# Antibody variants against the FAF1 UBX domain

The target was the UBX domain of human FAS-associated factor 1 (FAF1).

Target sequence: NAEPVSKLRIRTPSGEFLERRFLASNKLQIVFDFVASKGFPWDEYKLLSTFPRRDVTQLDPNKSLLEVKLFPQETLFL

Starting antibody Fv, with heavy (HC) and light (LC) chains each numbered sequentially: VH: QVQLVQSGAEVKKPGSSVKVSCKASGYTFTEYDIHWVRQAPGQGLEWMGIILHEDDYRYYNQRFKGRVTITADESTSTAYMELSSLRSEDTAVYYCARGLDVEDAIEYWGQGTLVTVSS VL: DIVMTQTPLSLSVTPGQPASISCRSSQSLLDLLGEENAHWYLQKPGQSPQLLIYKVSNRASGVPDRFSGSGSGTDFTLKISRVEAEDVGVYYCMQVFNKSLTFGQGTKLEIK

This is the structural model for those sequences.
Amino acid sequence: NAEPVSKLRIRTPSGEFLERRFLASNKLQIVFDFVASKGFPWDEYKLLSTFPRRDVTQLDPNKSLLEVKLFPQETLFL
Amino acid sequence: QVQLVQSGAEVKKPGSSVKVSCKASGYTFTEYDIHWVRQAPGQGLEWMGIILHEDDYRYYNQRFKGRVTITADESTSTAYMELSSLRSEDTAVYYCARGLDVEDAIEYWGQGTLVTVSS
Amino acid sequence: DIVMTQTPLSLSVTPGQPASISCRSSQSLLDLLGEENAHWYLQKPGQSPQLLIYKVSNRASGVPDRFSGSGSGTDFTLKISRVEAEDVGVYYCMQVFNKSLTFGQGTKLEIK
Repeated sequence: NAEPVSKLRIRTPSGEFLERRFLASNKLQIVFDFVASKGFPWDEYKLLSTFPRRDVTQLDPNKSLLEVKLFPQETLFL
Repeated sequence: QVQLVQSGAEVKKPGSSVKVSCKASGYTFTEYDIHWVRQAPGQGLEWMGIILHEDDYRYYNQRFKGRVTITADESTSTAYMELSSLRSEDTAVYYCARGLDVEDAIEYWGQGTLVTVSS
Repeated sequence: DIVMTQTPLSLSVTPGQPASISCRSSQSLLDLLGEENAHWYLQKPGQSPQLLIYKVSNRASGVPDRFSGSGSGTDFTLKISRVEAEDVGVYYCMQVFNKSLTFGQGTKLEIK
């Protein structure tokens, strides 16, 4: 069977969307690295979930996307 | 003063659709999300869904999957909820409501709109 | 979906006496940041619901201090230290967790 996938859509402050698929087993850190590579380092930006709102940069980056409930899809805001 | 004013009561036949409006005032419409909640006669509250204006995102209660469409018109500060394929069990008062802050709690409620589904 | 179970479903109280309403969730509402999105509402007869308590224990604006909330995990409680005639109505607990929003069944409070 295919490994479970997390689809993440991330709105930047300019209103542009970054979209990428990750393995649900990937560490949360991979998302922070991704947004940093796009110009949004995690030490300067919050990354907010939508419903309920949480700042996911405060979570343990070594937890999987499944563990932090960023699965099967989620929209986040910078 | 935050206000949510809903459209008037409706009588509908089974199989039809209803669209309830909710006009917001007293705040910046796009800064807060709008929930829809219904209450059948003599029954409790049932959450239907939410529209997150910033990204036009919508989340729906799975029990309504495919029958509920929530939209908004920023130019008129009006949210809409459309419920299709109506059944007698859909007879209820339908509320729109705005959160205290996004996704934590619902604070401001509209006056409610009675939708009666009868043949 | 998370089920919110209220007890009792009906409560008759002499004015001036305390009241307590319990709400239990089918799974823990504690998130990984240590927050719990459990809330309480009152619907007075003929009115729209109004927020009483948000995030377990915070009173909404204008809510008298005789109302208090407590709890954690799966068990949450609303207390009224001295019930007044104006407190009549149906009380609902509500949760927001992981894109799910559900209400309890409601507890009808009446004056004896």

All structures and binding effects here were predicted rather than measured, and could be mistaken.

## 1. LC position 98

The mutation N to W at LC position 98 left the score about level with the starting design. The asparagine had only grazed target F51, P52 and K69, whereas tryptophan lay against target K69 and E74. That extra contact brought no evident benefit, so the starting design remained the parent.

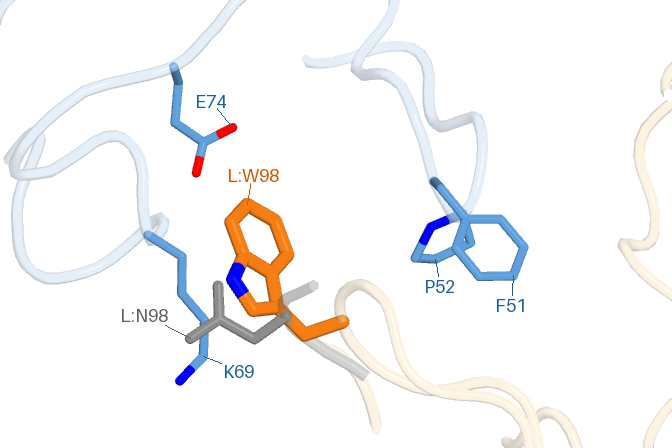
N to W at LC position 98, with the old side chain gray, the new one orange, and target F51, P52, K69 and E74 blue. Throughout, dashed lines are the polar contacts of just the one model drawn; some don't hold up in repeat predictions, and the text doesn't count them.

## 2. HC position 55

With D to Y at HC position 55, the variant was superior by the score. In this CDR-H2 position, aspartate had rested against target F77. Tyrosine kept that contact, reached target R11 and T50, and made a backbone hydrogen bond to R11. A broad ring probably covered this strand surface better than a short carboxylate. Elsewhere, LC K99 gained hydrogen bonds to target S49 and the T50 backbone. This variant became the parent.

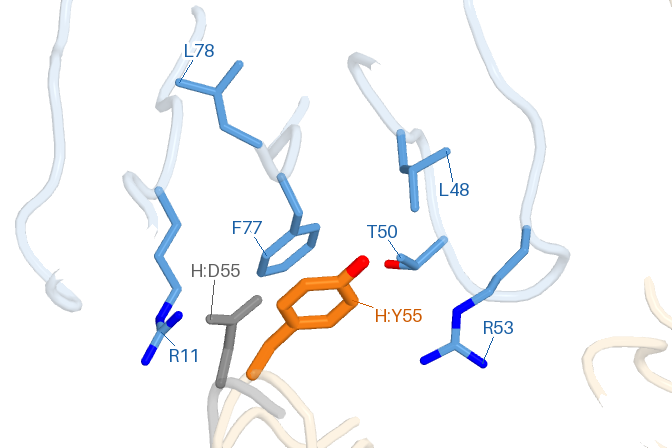
D to Y at HC position 55 near target R11, T50 and F77, with the old binder overlaid on the new pose.

## 3. HC position 57

Changing Y to N at HC position 57 proved inferior by the score. This CDR-H2 tyrosine had covered target strand residues T75 and F77, while asparagine merely brushed target T50. Nearby, HC Y55 also lost its contacts with target R11, suggesting that the two rings worked together. New CDR-H3 contacts with target R53 and R54 apparently did not compensate, and HC Y57 stayed.

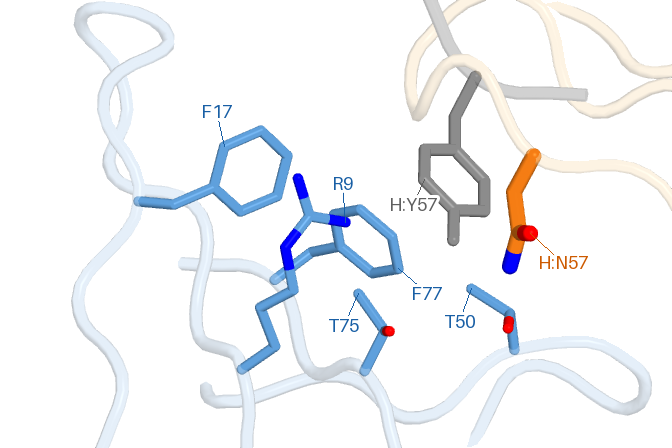
Y to N at HC position 57, beside target T50, T75 and F77.

## 4. HC position 55 and LC position 98

Pairing Y to F at HC position 55 with N to D at LC position 98 gave a variant inferior by the score. Phenylalanine kept the backbone hydrogen bond to target R11 and contact with T50 and F77, but leaned on L48 and R53 in place of R11. LC residue 98 still only skimmed target F51 and P52, while LC K99 lost its hydrogen bonds to target S49 and T50. Neither mutation could be blamed individually, and neither was kept.

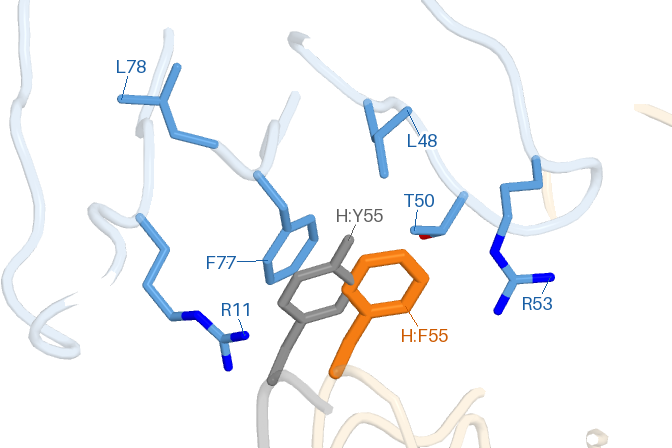
Y to F at HC position 55, among target R11, L48, T50, R53 and F77.

## 5. HC position 55

On its own, Y to F at HC position 55 roughly tied with the parent. The ring still met target T50 and F77, trading packing against R11 for L48, and the backbone hydrogen bond survived. The hydroxyl therefore seemed dispensable, which pointed to LC D98, or the combination, as the previous variant's problem. The parent was unchanged.

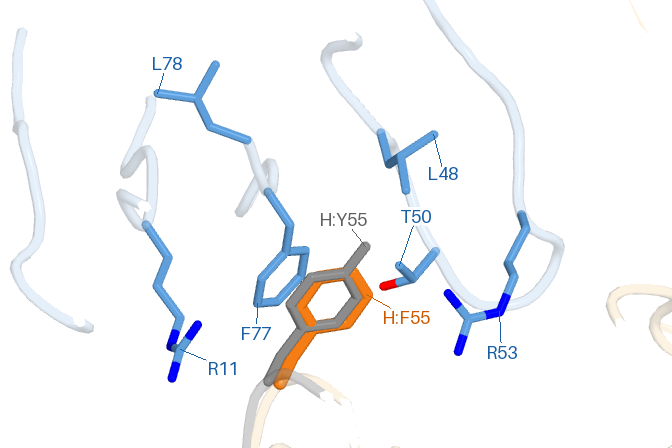
Y to F at HC position 55, with target R11, L48, T50 and F77.

## 6. LC positions 98 and 100

Together, N to D at LC position 98 and S to Q at LC position 100 made little difference to the score. Both CDR-L3 positions stayed at the fringe of target F51, with little contact to gain or lose. Aspartate at 98 was thus tolerated here, so any cost seemed to depend on the accompanying mutation. The pair was not carried forward.

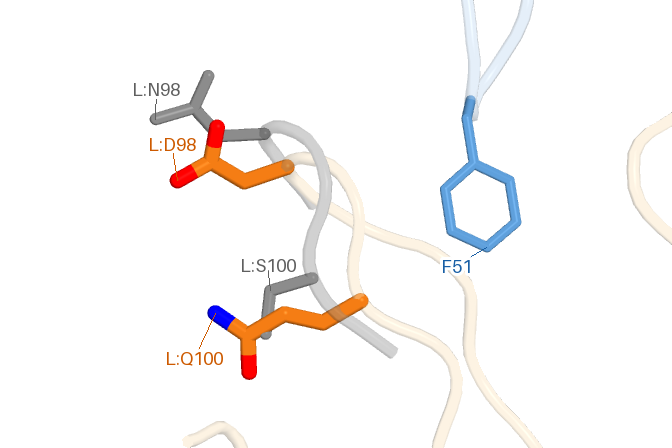
N to D at LC position 98 and S to Q at LC position 100, near target F51.

## 7. HC position 55 and LC position 99

The variant combining Y to D at HC position 55 with K to F at LC position 99 was far inferior by the score. It could not be placed reliably on the target, leaving only the parent's contacts to interpret. LC K99 had formed a salt bridge with target E74 and hydrogen bonds to S49 and the backbones of T50 and F51. A phenyl side chain offered neither charge nor a hydrogen-bond donor, and the HC mutation removed a useful ring. Both losses plausibly contributed, and the parent stood.

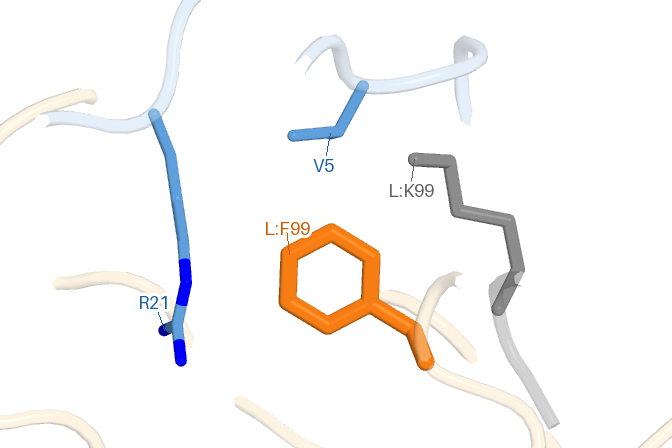
K to F at LC position 99 with target V5 and R21, the old binder overlaid on the new pose.

## 8. LC positions 32 and 101

L to E at LC position 32, together with L to A at LC position 101, was slightly superior by the score. In CDR-L1, leucine had touched target V68 in a helix. Glutamate preserved that contact and added salt bridges to target loop residues R54 and K69, a plausible charge match. At position 101, alanine still met target F51, as leucine had. Their separate contributions were unresolved, and both entered the parent.

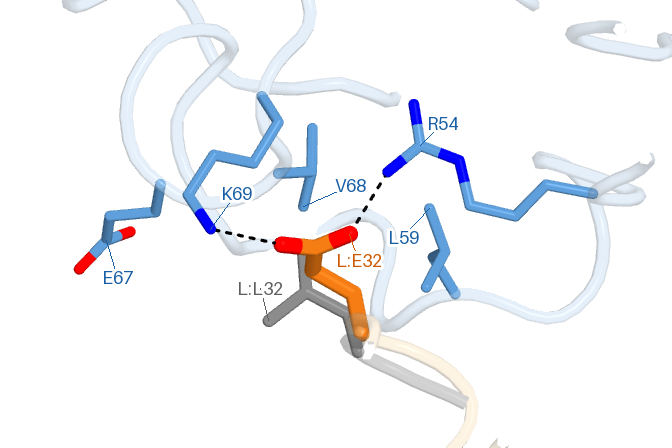
L to E at LC position 32, near target R54, V68 and K69.

## 9. HC positions 33 and 104

Introducing D to Q at HC position 33 and D to W at HC position 104 made the variant far inferior by the score. In the parent, HC D33 had lightly touched target R53, while HC D104 lay against target P52 and hydrogen-bonded to the R53 backbone. No dependable arrangement emerged for the variant. Removing two negative charges near an arginine, adding a bulky indole, or both could have been responsible. Both aspartates were retained.

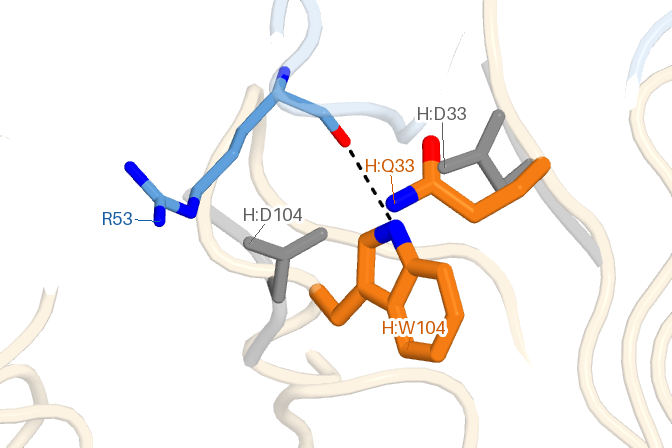
D to Q at HC position 33 and D to W at HC position 104 with target R53, the old binder overlaid on the new pose.

## 10. HC position 53

H to L at HC position 53 yielded a variant superior by the score. Neither residue made sustained contact with the target, and HC Y55 lost its packing against target T50, so the contacts did not explain the gain. An effect on the shape of CDR-H2 was one possibility. The leucine was carried forward.

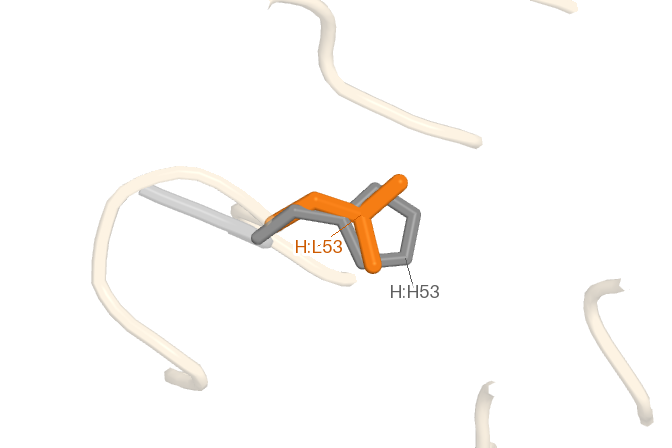
H to L at HC position 53, with no target residue close enough to draw.

## 11. HC positions 101 and 102

After D to E at HC position 101 and V to G at HC position 102, the variant was superior by the score. Before and after, residue 101 had no lasting target contact and residue 102 only grazed target R53. However, HC D104 now reached target F51, and HC Y59 settled against target T50. Glycine may have let CDR-H3 adjust, although its effect was not separated from the glutamate's. The pair joined the parent.

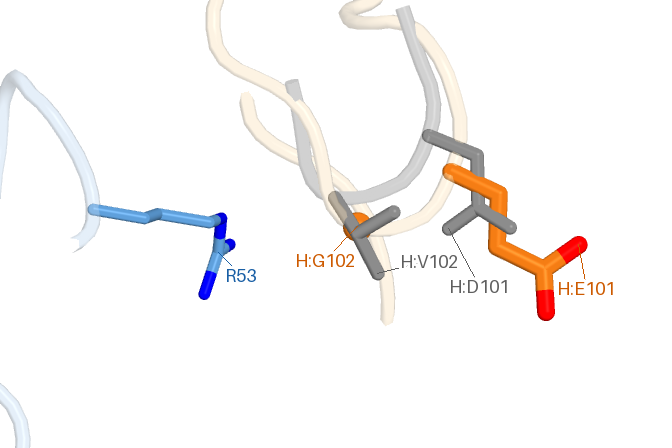
D to E at HC position 101 and V to G at HC position 102, with target R53.

## 12. HC position 55 and LC position 101

Y to F at HC position 55 plus A to V at LC position 101 came out inferior by the score. Phenylalanine exchanged packing against target R11 for L48 and T50. Valine touched target F51 as alanine had, but the contacts just gained by HC Y59 and HC D104 disappeared. Since the larger leucine had fitted earlier, any difficulty with valine might have reflected its branching near the backbone. Both mutations were dropped.

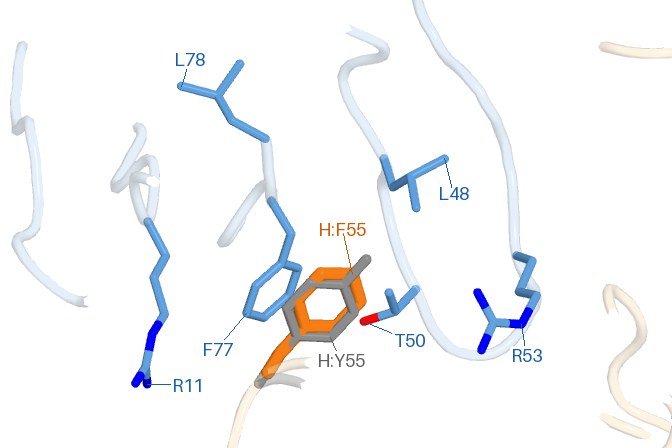
Y to F at HC position 55, alongside target R11, L48, T50 and F77.

## 13. LC position 33

The score was essentially unmoved by L to Y at LC position 33. Both side chains lay against target R54 and L59, with tyrosine contacting V56 instead of Q58. Some packing appeared elsewhere, but LC E32 lost its salt bridge to target R54, so gains and losses may have cancelled. The parent kept leucine.

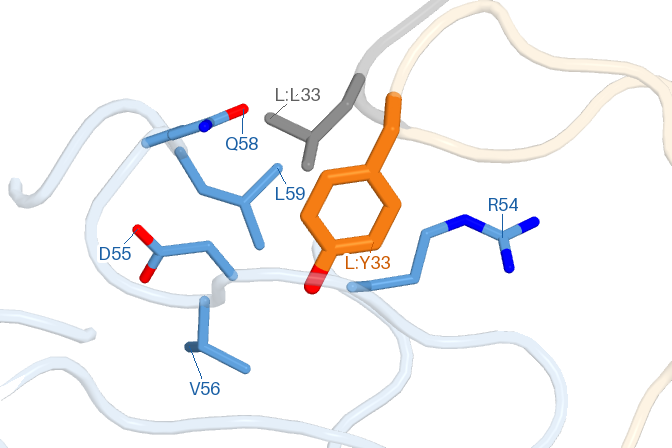
L to Y at LC position 33, beside target R54, V56, Q58 and L59.

## 14. LC position 96

Mutating V to M at LC position 96 was inferior by the score. Both CDR-L3 residues contacted target F51 and P52, but with methionine, HC H35, Y55 and Y59 lost packing against target F51, R11 and T50, respectively. The longer side chain may have nudged the target away from the HC, outweighing new LC contacts. Valine remained.

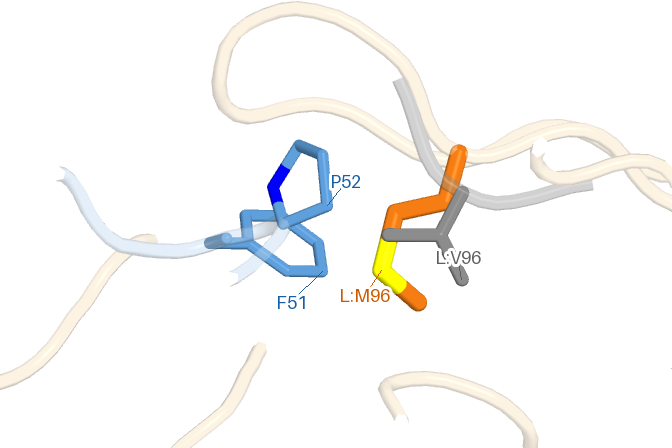
V to M at LC position 96, next to target F51 and P52.

## 15. HC position 55

Made alone in the current parent, Y to F at HC position 55 was about equal by the score. Phenylalanine preserved the contacts with target R11 and F77 and added L48 and T50. This implicated LC V101, alone or in combination, in the decline of variant 12, which shared this parent. Tyrosine was retained.

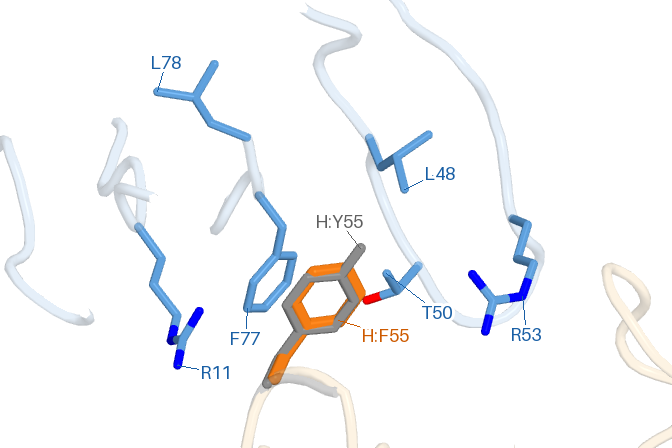
Y to F at HC position 55, shown with target R11, L48, T50 and F77.

## The final design and what the predictions favored

Variant 11 was the best overall, far superior to the start by the score, with a confidently predicted interface. It carried HC L53, Y55, E101 and G102, together with LC E32 and A101.

Final sequence: VH: QVQLVQSGAEVKKPGSSVKVSCKASGYTFTEYDIHWVRQAPGQGLEWMGIILLEYDYRYYNQRFKGRVTITADESTSTAYMELSSLRSEDTAVYYCARGLEGEDAIEYWGQGTLVTVSS VL: DIVMTQTPLSLSVTPGQPASISCRSSQSLLDELGEENAHWYLQKPGQSPQLLIYKVSNRASGVPDRFSGSGSGTDFTLKISRVEAEDVGVYYCMQVFNKSATFGQGTKLEIK

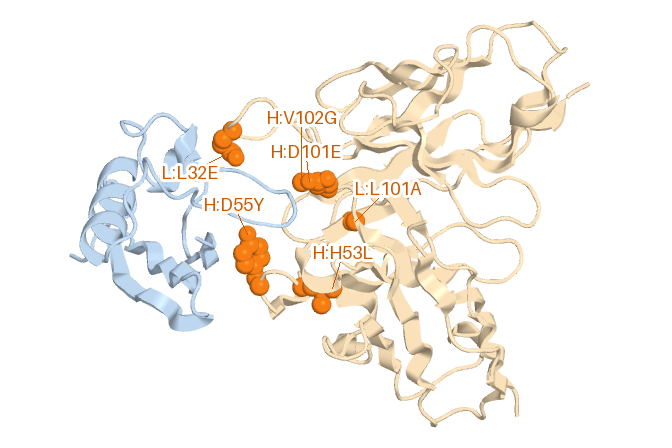
The final complex, with the target pale blue, the binder pale orange, and side chains that differ from the start as orange spheres.

The predictions favored a binder that enclosed target F51 with HC H35, W47, I50 and Y59 and the compact LC V96 and A101. Over the target strands bearing R11, T75 and F77, they preferred aromatic rings: tyrosine or phenylalanine at HC 55 and tyrosine at HC 57.

Complementary charges surrounded this core. LC K99 paired with target E74, LC E32 with target R54 and K69, and HC D33 with target R53, whose backbone also hydrogen-bonded to HC D104. HC L53 and the HC E101 and G102 pair improved predicted binding despite little direct contact.

The predictions gave no reward for larger rings at LC 33 or 98. They argued against small polar residues at HC 55 or 57, methionine at LC 96 and probably valine at LC 101. Above all, they disfavored the paired mutations that put a bulky aromatic in place of the charged LC K99 or HC D104.